How can a binder grip a surface where lysine and arginine side chains sit beside a hydrophobic patch and exposed backbone? This site, on a DUF4258 domain-containing protein from Halobacterium, presents charged, oily and hydrogen-bonding groups all at once.

The target sequence is: MSLSIPRDPSHYQLTIHAKQRRRERDIPLDAIAATIEEGEVRRTHKSGSRLFVGDVAGRDEPLGVVADVTDGDIQTVCWRTS

The binder is a nanobody (VHH) that starts as: QVQLQESGGGLVQAGGSLTLSCAVSGLTFTDYAMGWFRQAPGKEREFVAAINSGGTGTYYTDSVKGRFTISRDNAKNTVFLQMNSLKPEDTAVYYCAANEVVGLRISTRENDYDYWGQGTQVTVSS

The predicted pose of the binder on its target:
Amino acid sequence: MSLSIPRDPSHYQLTIHAKQRRRERDIPLDAIAATIEEGEVRRTHKSGSRLFVGDVAGRDEPLGVVADVTDGDIQTVCWRTS
Amino acid sequence: QVQLQESGGGLVQAGGSLTLSCAVSGLTFTDYAMGWFRQAPGKEREFVAAINSGGTGTYYTDSVKGRFTISRDNAKNTVFLQMNSLKPEDTAVYYCAANEVVGLRISTRENDYDYWGQGTQVTVSS
């Protein structure tokens, strides 16, 4: 069956790695939440994983949030360069 | 510098009550879910209770439901554990922990918690 893709940020937990990346990259928590809620969903190389891509006010680069949507772990976050 | 400092532990008779407090500094408190864990002598540390970043949801391990109440005061950057009807099996070192979150999720997994206090001893005599 196809995966259900939760859009509620409360489904997700930042892993320690993702927390480190967001701090290093100056990524606001509310931008991560908004990208999960409203972003475009793309496939990744892992079947349980998805990439959420969203525009963030005040920045030219969209935000990428990579998460396993079955266990809710946010694996990494990054600004997506053009 | 992030600091979590527990207080309020002590010796109490079975059936008694204690209130634990955890003062948090060096972080944006409203970005964190807060949890209490405990470790009895010779046992692994176990989850006790948690409260989400908004203070709108709580979760308790089964053995403390109805007896313990977690709360938070976001103006004072403090989380509390009200412990009533204490039993000898509640004897443990109690740890406060903070988990950075994007939503209202509560985690019971200790590896999700970024910051930890030093612990406060609770001893319940029969």

Residues are numbered sequentially along each chain, not by an antibody scheme. All structures, and the effect of every swap, are computed rather than measured. Each variant is made from, and compared with, the best design so far, called the incumbent.

## G103L

What does G103L in CDR3 do to affinity? It lowers predicted affinity sharply. Gly103 only grazes the target's Pro9 and Ser10, and with leucine the binder cannot be placed reliably. The loop may need glycine's small size or flexibility.

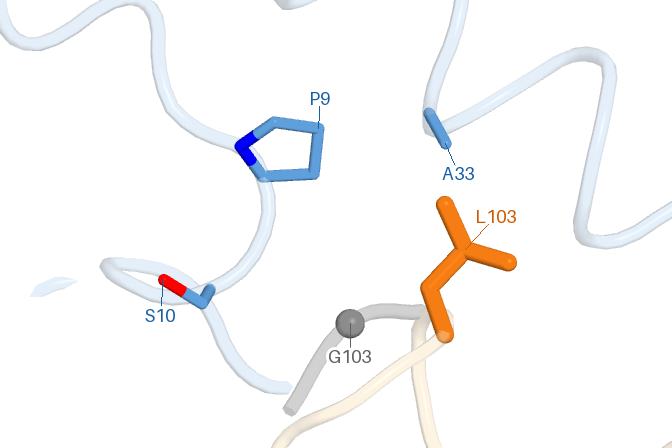
G103L beside target Pro9, Ser10 and Ala33, with the old side chain gray, the new one orange and target residues blue. Throughout, dashed lines are the polar contacts of just the one model drawn; the text goes by what most predictions agree on, which may be fewer bonds.

## D31A

Is D31A in CDR1 likely to improve, impair or maintain binding? It is predicted to impair it severely. Asp31 rests against the target's Leu29, while the alanine variant yields no trustworthy complex. That contact alone hardly explains so large a loss.

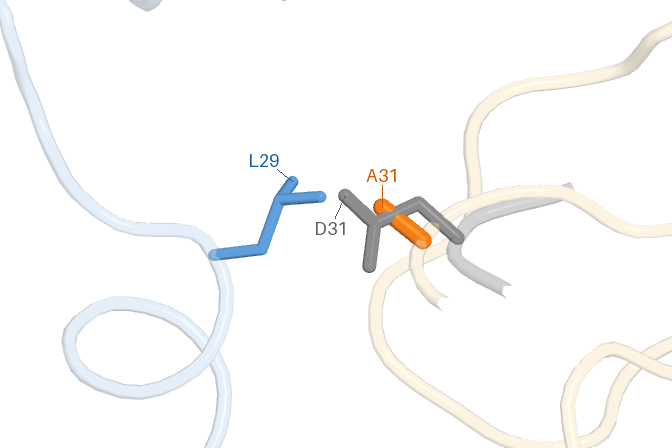
D31A beside target Leu29.

## V102I

Relative to the incumbent, is the V102I variant tighter or looser? It is predicted to be tighter, and becomes the incumbent. Val102 in CDR3 nestles against the target's Pro9, Leu14 and Ile32. Isoleucine keeps these neighbours and also reaches Leu29 and Ala33, so its extra carbon probably fills the hydrophobic patch more completely.

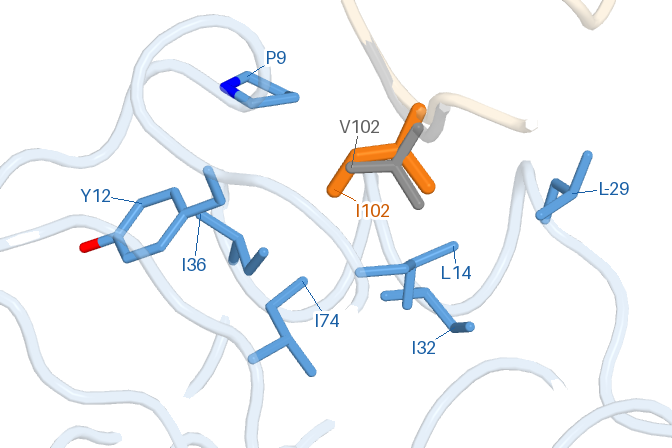
V102I among target residues including Pro9, Leu14, Leu29 and Ile32.

## E100D

Does the E100D variant bind more poorly than the incumbent, or not? It does, by a wide predicted margin. Glu100 in CDR3 forms salt bridges with the target's Arg22 and Arg23, lies against Lys19 and Leu29, and hydrogen-bonds to Lys19 through its own backbone. With aspartate, no dependable binding arrangement emerges. The charge is unchanged, which suggests that the shorter side chain lacks the reach.

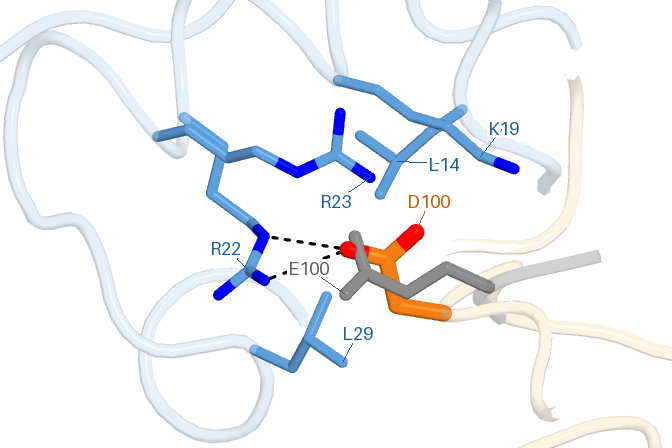
E100D near target Lys19, Arg22, Arg23 and Leu29.

## G103Y

Could you say whether or not G103Y hurts the interaction? It is expected to hurt it badly. Tyrosine presses against the target's Pro9 and Ser10, which glycine only skims, and binder Arg105 gains a hydrogen bond to target Gln13. However, binder Ile102 loses target Pro9 and Leu29, and binder Asn99 loses its bond to Gln13. Together with the leucine result, this suggests that bulk here distorts CDR3.

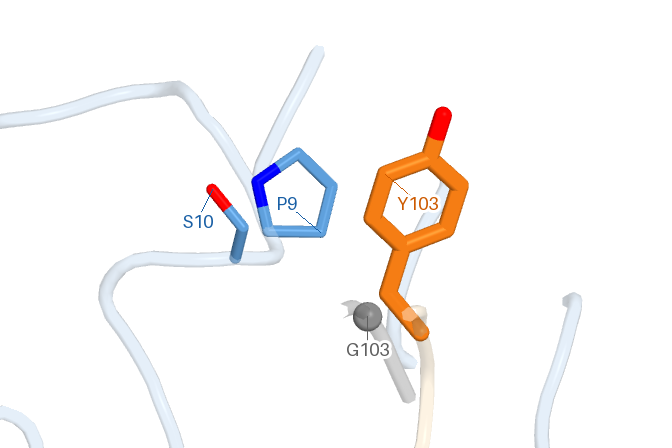
G103Y beside target Pro9 and Ser10.

## N99L

What does N99L in CDR3 do to affinity? Computed affinity falls steeply. Asn99 hydrogen-bonds to the target's Gln13 and Lys19, whereas leucine has no polar group and merely brushes Lys19. Other bonds go too, from binder Glu100 to Lys19 and from binder Arg105 to the target backbone at His11 and Asp71. The amide may therefore help position the whole loop.

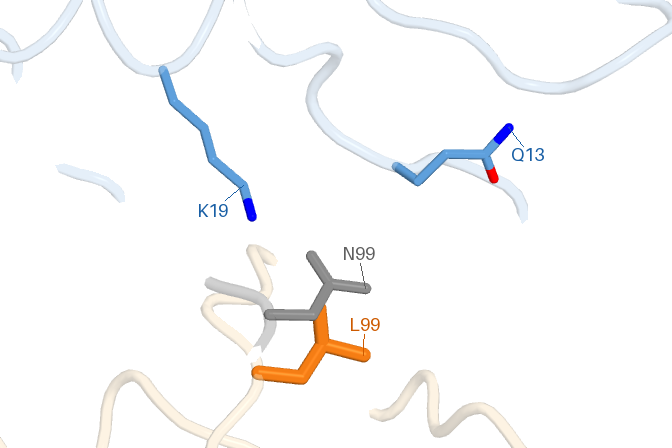
N99L beside target Gln13 and Lys19.

## L104Q

Would you expect L104Q to improve, impair or maintain binding? It is predicted to maintain it, and leucine stays. Both residues hydrogen-bond to the target's Ser10 through the CDR3 backbone, which probably explains why a polar side chain serves as well as an oily one.

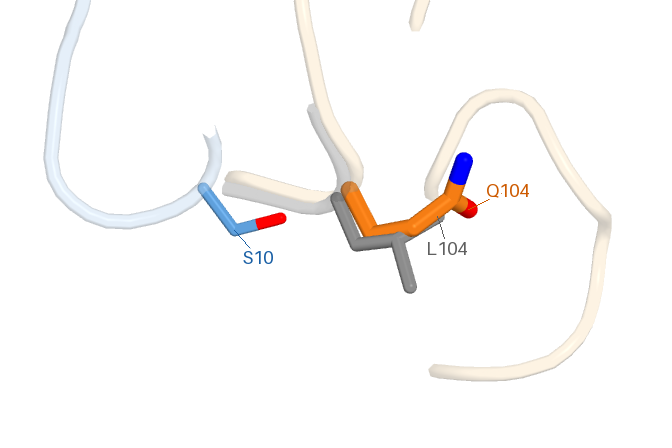
L104Q beside target Ser10.

## Y115F

Is the Y115F variant a tighter or looser binder than the incumbent? Neither, as modelled, so tyrosine stays. In this incumbent, Tyr115 of CDR3 makes only glancing contact with the target's Arg23. Phenylalanine does the same, so the hydroxyl seems to add little here.

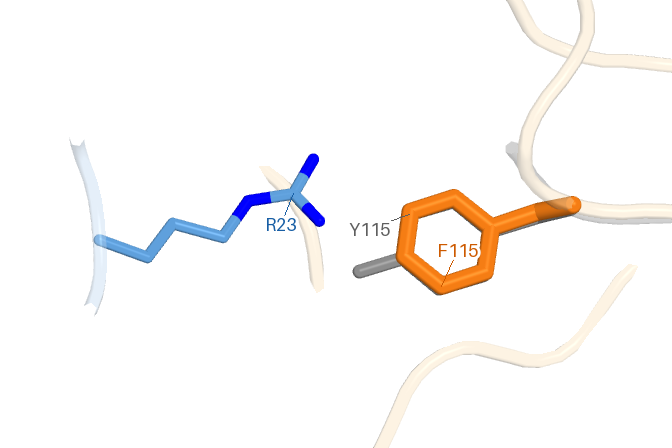
Y115F beside target Arg23.

## R105K

Is it true or false that R105K weakens binding? True, according to the prediction. Arg105 in CDR3 hydrogen-bonds to the target backbone at His11 and Asp71 and leans on Gln13. Lysine keeps the His11 and Gln13 contacts, adds a bond to Gln13 and meets Ser10, but loses Asp71. Target Gln13 also loses its bond with binder Asn99 and its packing with binder Asp112. Positive charge alone apparently cannot replace arginine's branched hydrogen-bonding tip.

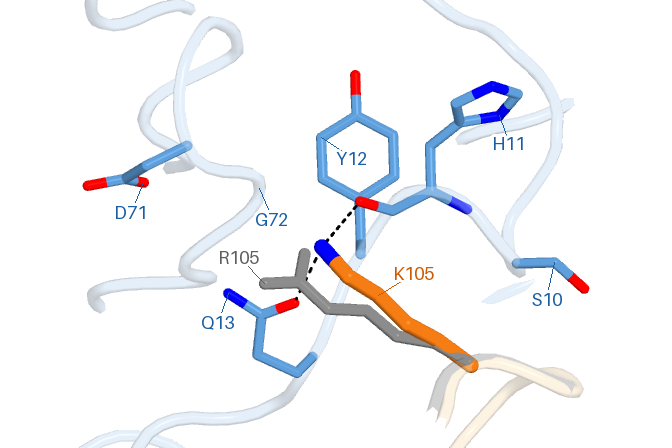
R105K near target Ser10, His11, Gln13 and Asp71.

## D114E

Can you tell me whether or not D114E hurts the interaction? It is predicted to help, and this variant becomes the incumbent. Like aspartate, glutamate at this CDR3 position lies against the target's Lys19 and forms salt bridges with Lys19 and Arg23. What is new is a hydrogen bond from binder Tyr32 to Arg23. The longer acid may let these charged groups settle into better geometry.

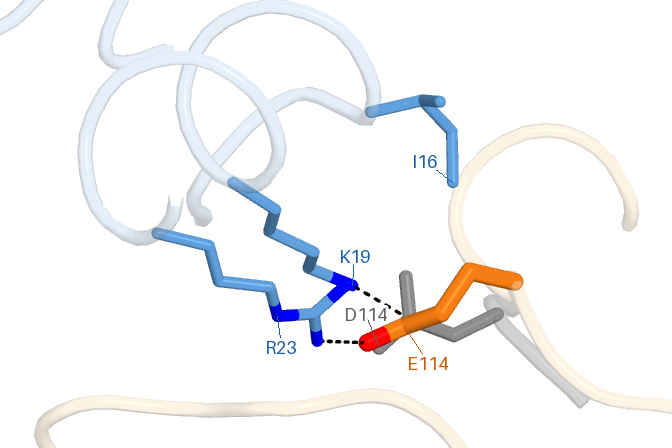
D114E near target Ile16, Lys19 and Arg23.

## Y32F

What does Y32F in CDR1 do to affinity? Predicted affinity holds about steady, and tyrosine stays. Removing the hydroxyl reduces the hydrogen bond with the target's Arg23 to a faint touch. That bond thus seems dispensable, and is unlikely by itself to explain the gain from D114E.

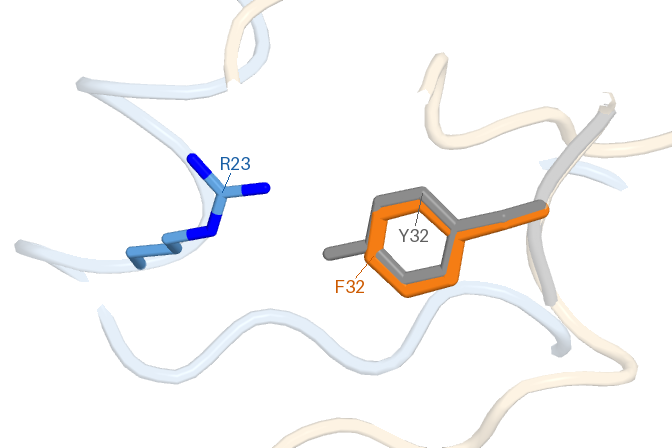
Y32F beside target Arg23.

## R105I

Is R105I likely to improve, impair or maintain binding? It is expected to impair it greatly. Isoleucine still rests on the target's Gln13, but its side chain cannot make arginine's bonds to the His11 and Asp71 backbone. Binder Asn99 and Asp112 again lose their hold on Gln13. Lacking even the His11 bond may be why it fares worse than lysine.

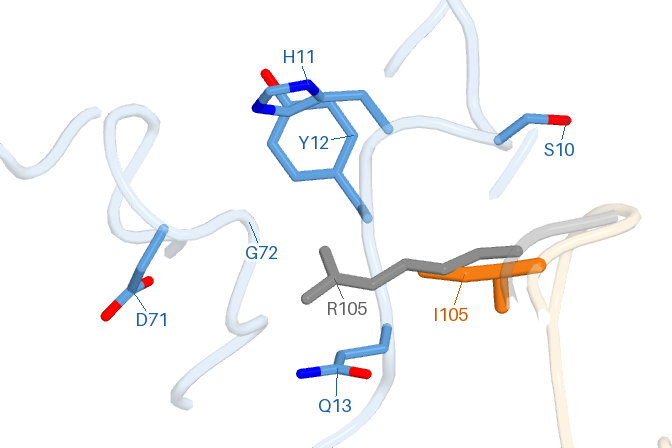
R105I near target His11, Gln13 and Asp71.

## R105N

Compared with the incumbent, is the R105N variant tighter or looser? It is modelled as looser. Asparagine bonds to the target backbone at Tyr12, in place of arginine's contacts with His11, Asp71 and Gln13. The links from binder Asn99 and Asp112 to Gln13 also disappear. As with lysine, having some bond to the backbone may limit the damage.

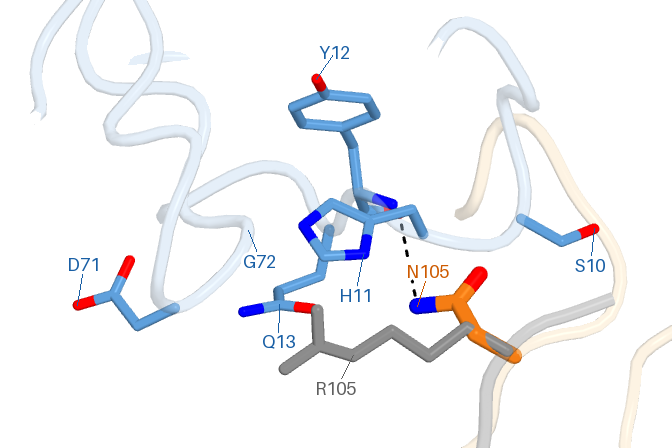
R105N near target His11, Tyr12, Gln13 and Asp71.

## L104F

Does the L104F variant bind more poorly than the incumbent, or not? Its predicted binding is comparable, and leucine remains. The backbone bond to the target's Ser10 persists, just as with glutamine, again suggesting that this side chain matters little.

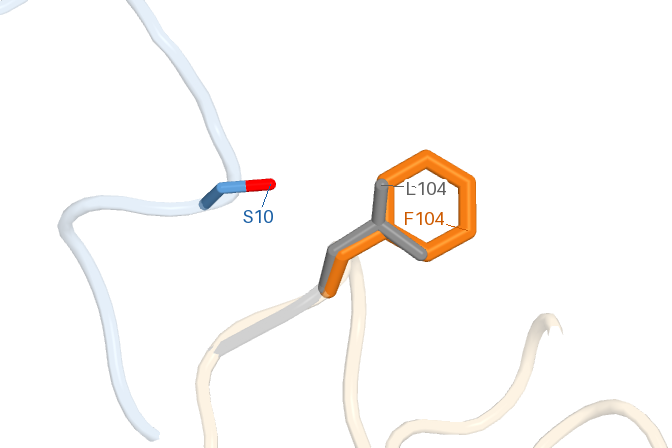
L104F beside target Ser10.

## D112Q

Could you say whether or not D112Q in CDR3 hurts the interaction? It is predicted to hurt it severely. Asp112 sits against the target's Gln13 and bonds to Lys19 through its own backbone, though it lies near the like-charged Asp73. Glutamine removes that possible repulsion, keeps the Lys19 bond and adds one to the backbone of target Leu14. Yet it leaves Gln13, binder Asn99 loses its Gln13 bond, and binder Ile102 loses target Ala33. These losses seem to outweigh the gains.

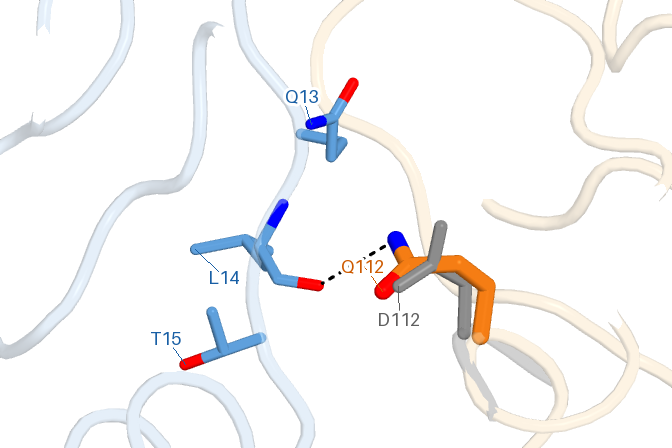
D112Q near target Gln13, Leu14 and Thr15.

## N99F

What does N99F do to affinity? Modelled affinity drops sharply. Phenylalanine cannot reproduce asparagine's hydrogen bonds to the target's Gln13 and Lys19, and the binder's placement becomes uncertain. Like the leucine result, this points to a need for a compact polar side chain.

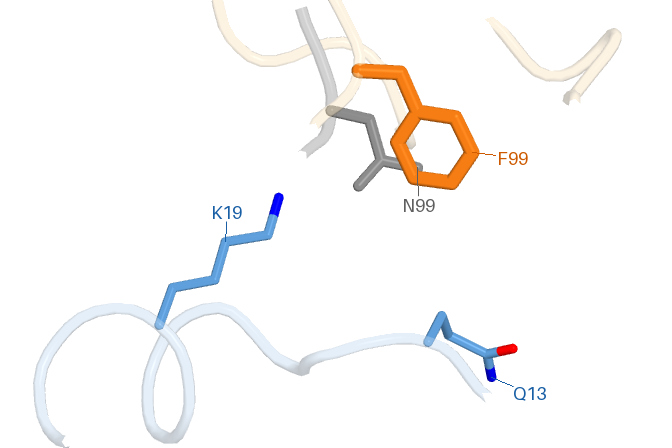
N99F beside target Gln13 and Lys19.

## The resulting design

Which design comes out best? The one carrying V102I and D114E, which has a confidently modelled interface and is predicted to bind far better than the start.

Its sequence is: QVQLQESGGGLVQAGGSLTLSCAVSGLTFTDYAMGWFRQAPGKEREFVAAINSGGTGTYYTDSVKGRFTISRDNAKNTVFLQMNSLKPEDTAVYYCAANEVIGLRISTRENDYEYWGQGTQVTVSS

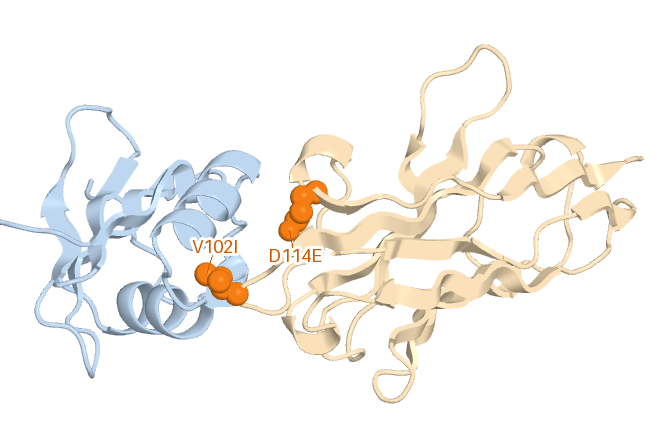
The whole final complex, with the target pale blue, the binder pale orange and the side chains from V102I and D114E as orange spheres.

What does this target want from a binder? The predictions favor an interface carried mainly by CDR3. Long acidic side chains, Glu100 and Glu114, meet the target's basic cluster of Lys19, Arg22 and Arg23, while binder Ile102 fills the hydrophobic patch. Binder Asn99 supplies an amide for target Gln13 and Lys19, and binder Arg105 bonds to the target backbone at His11 and Asp71. Binder Arg109 pairs with target Asp73, though no variant tests it.

The predictions also favor keeping the binder's Gly103, Asp31 and Asp112, even though their contacts look modest or imperfect. Position 104 tolerates both glutamine and phenylalanine. Tyr32 and Tyr115 each accept phenylalanine, although Tyr115 bonds to target Arg23 in the final design and is not retested there. The swaps to avoid add bulk at 103, put hydrophobic groups at 99, shorten the acid at 100, replace the arginine at 105, or remove the acid at 31 or 112.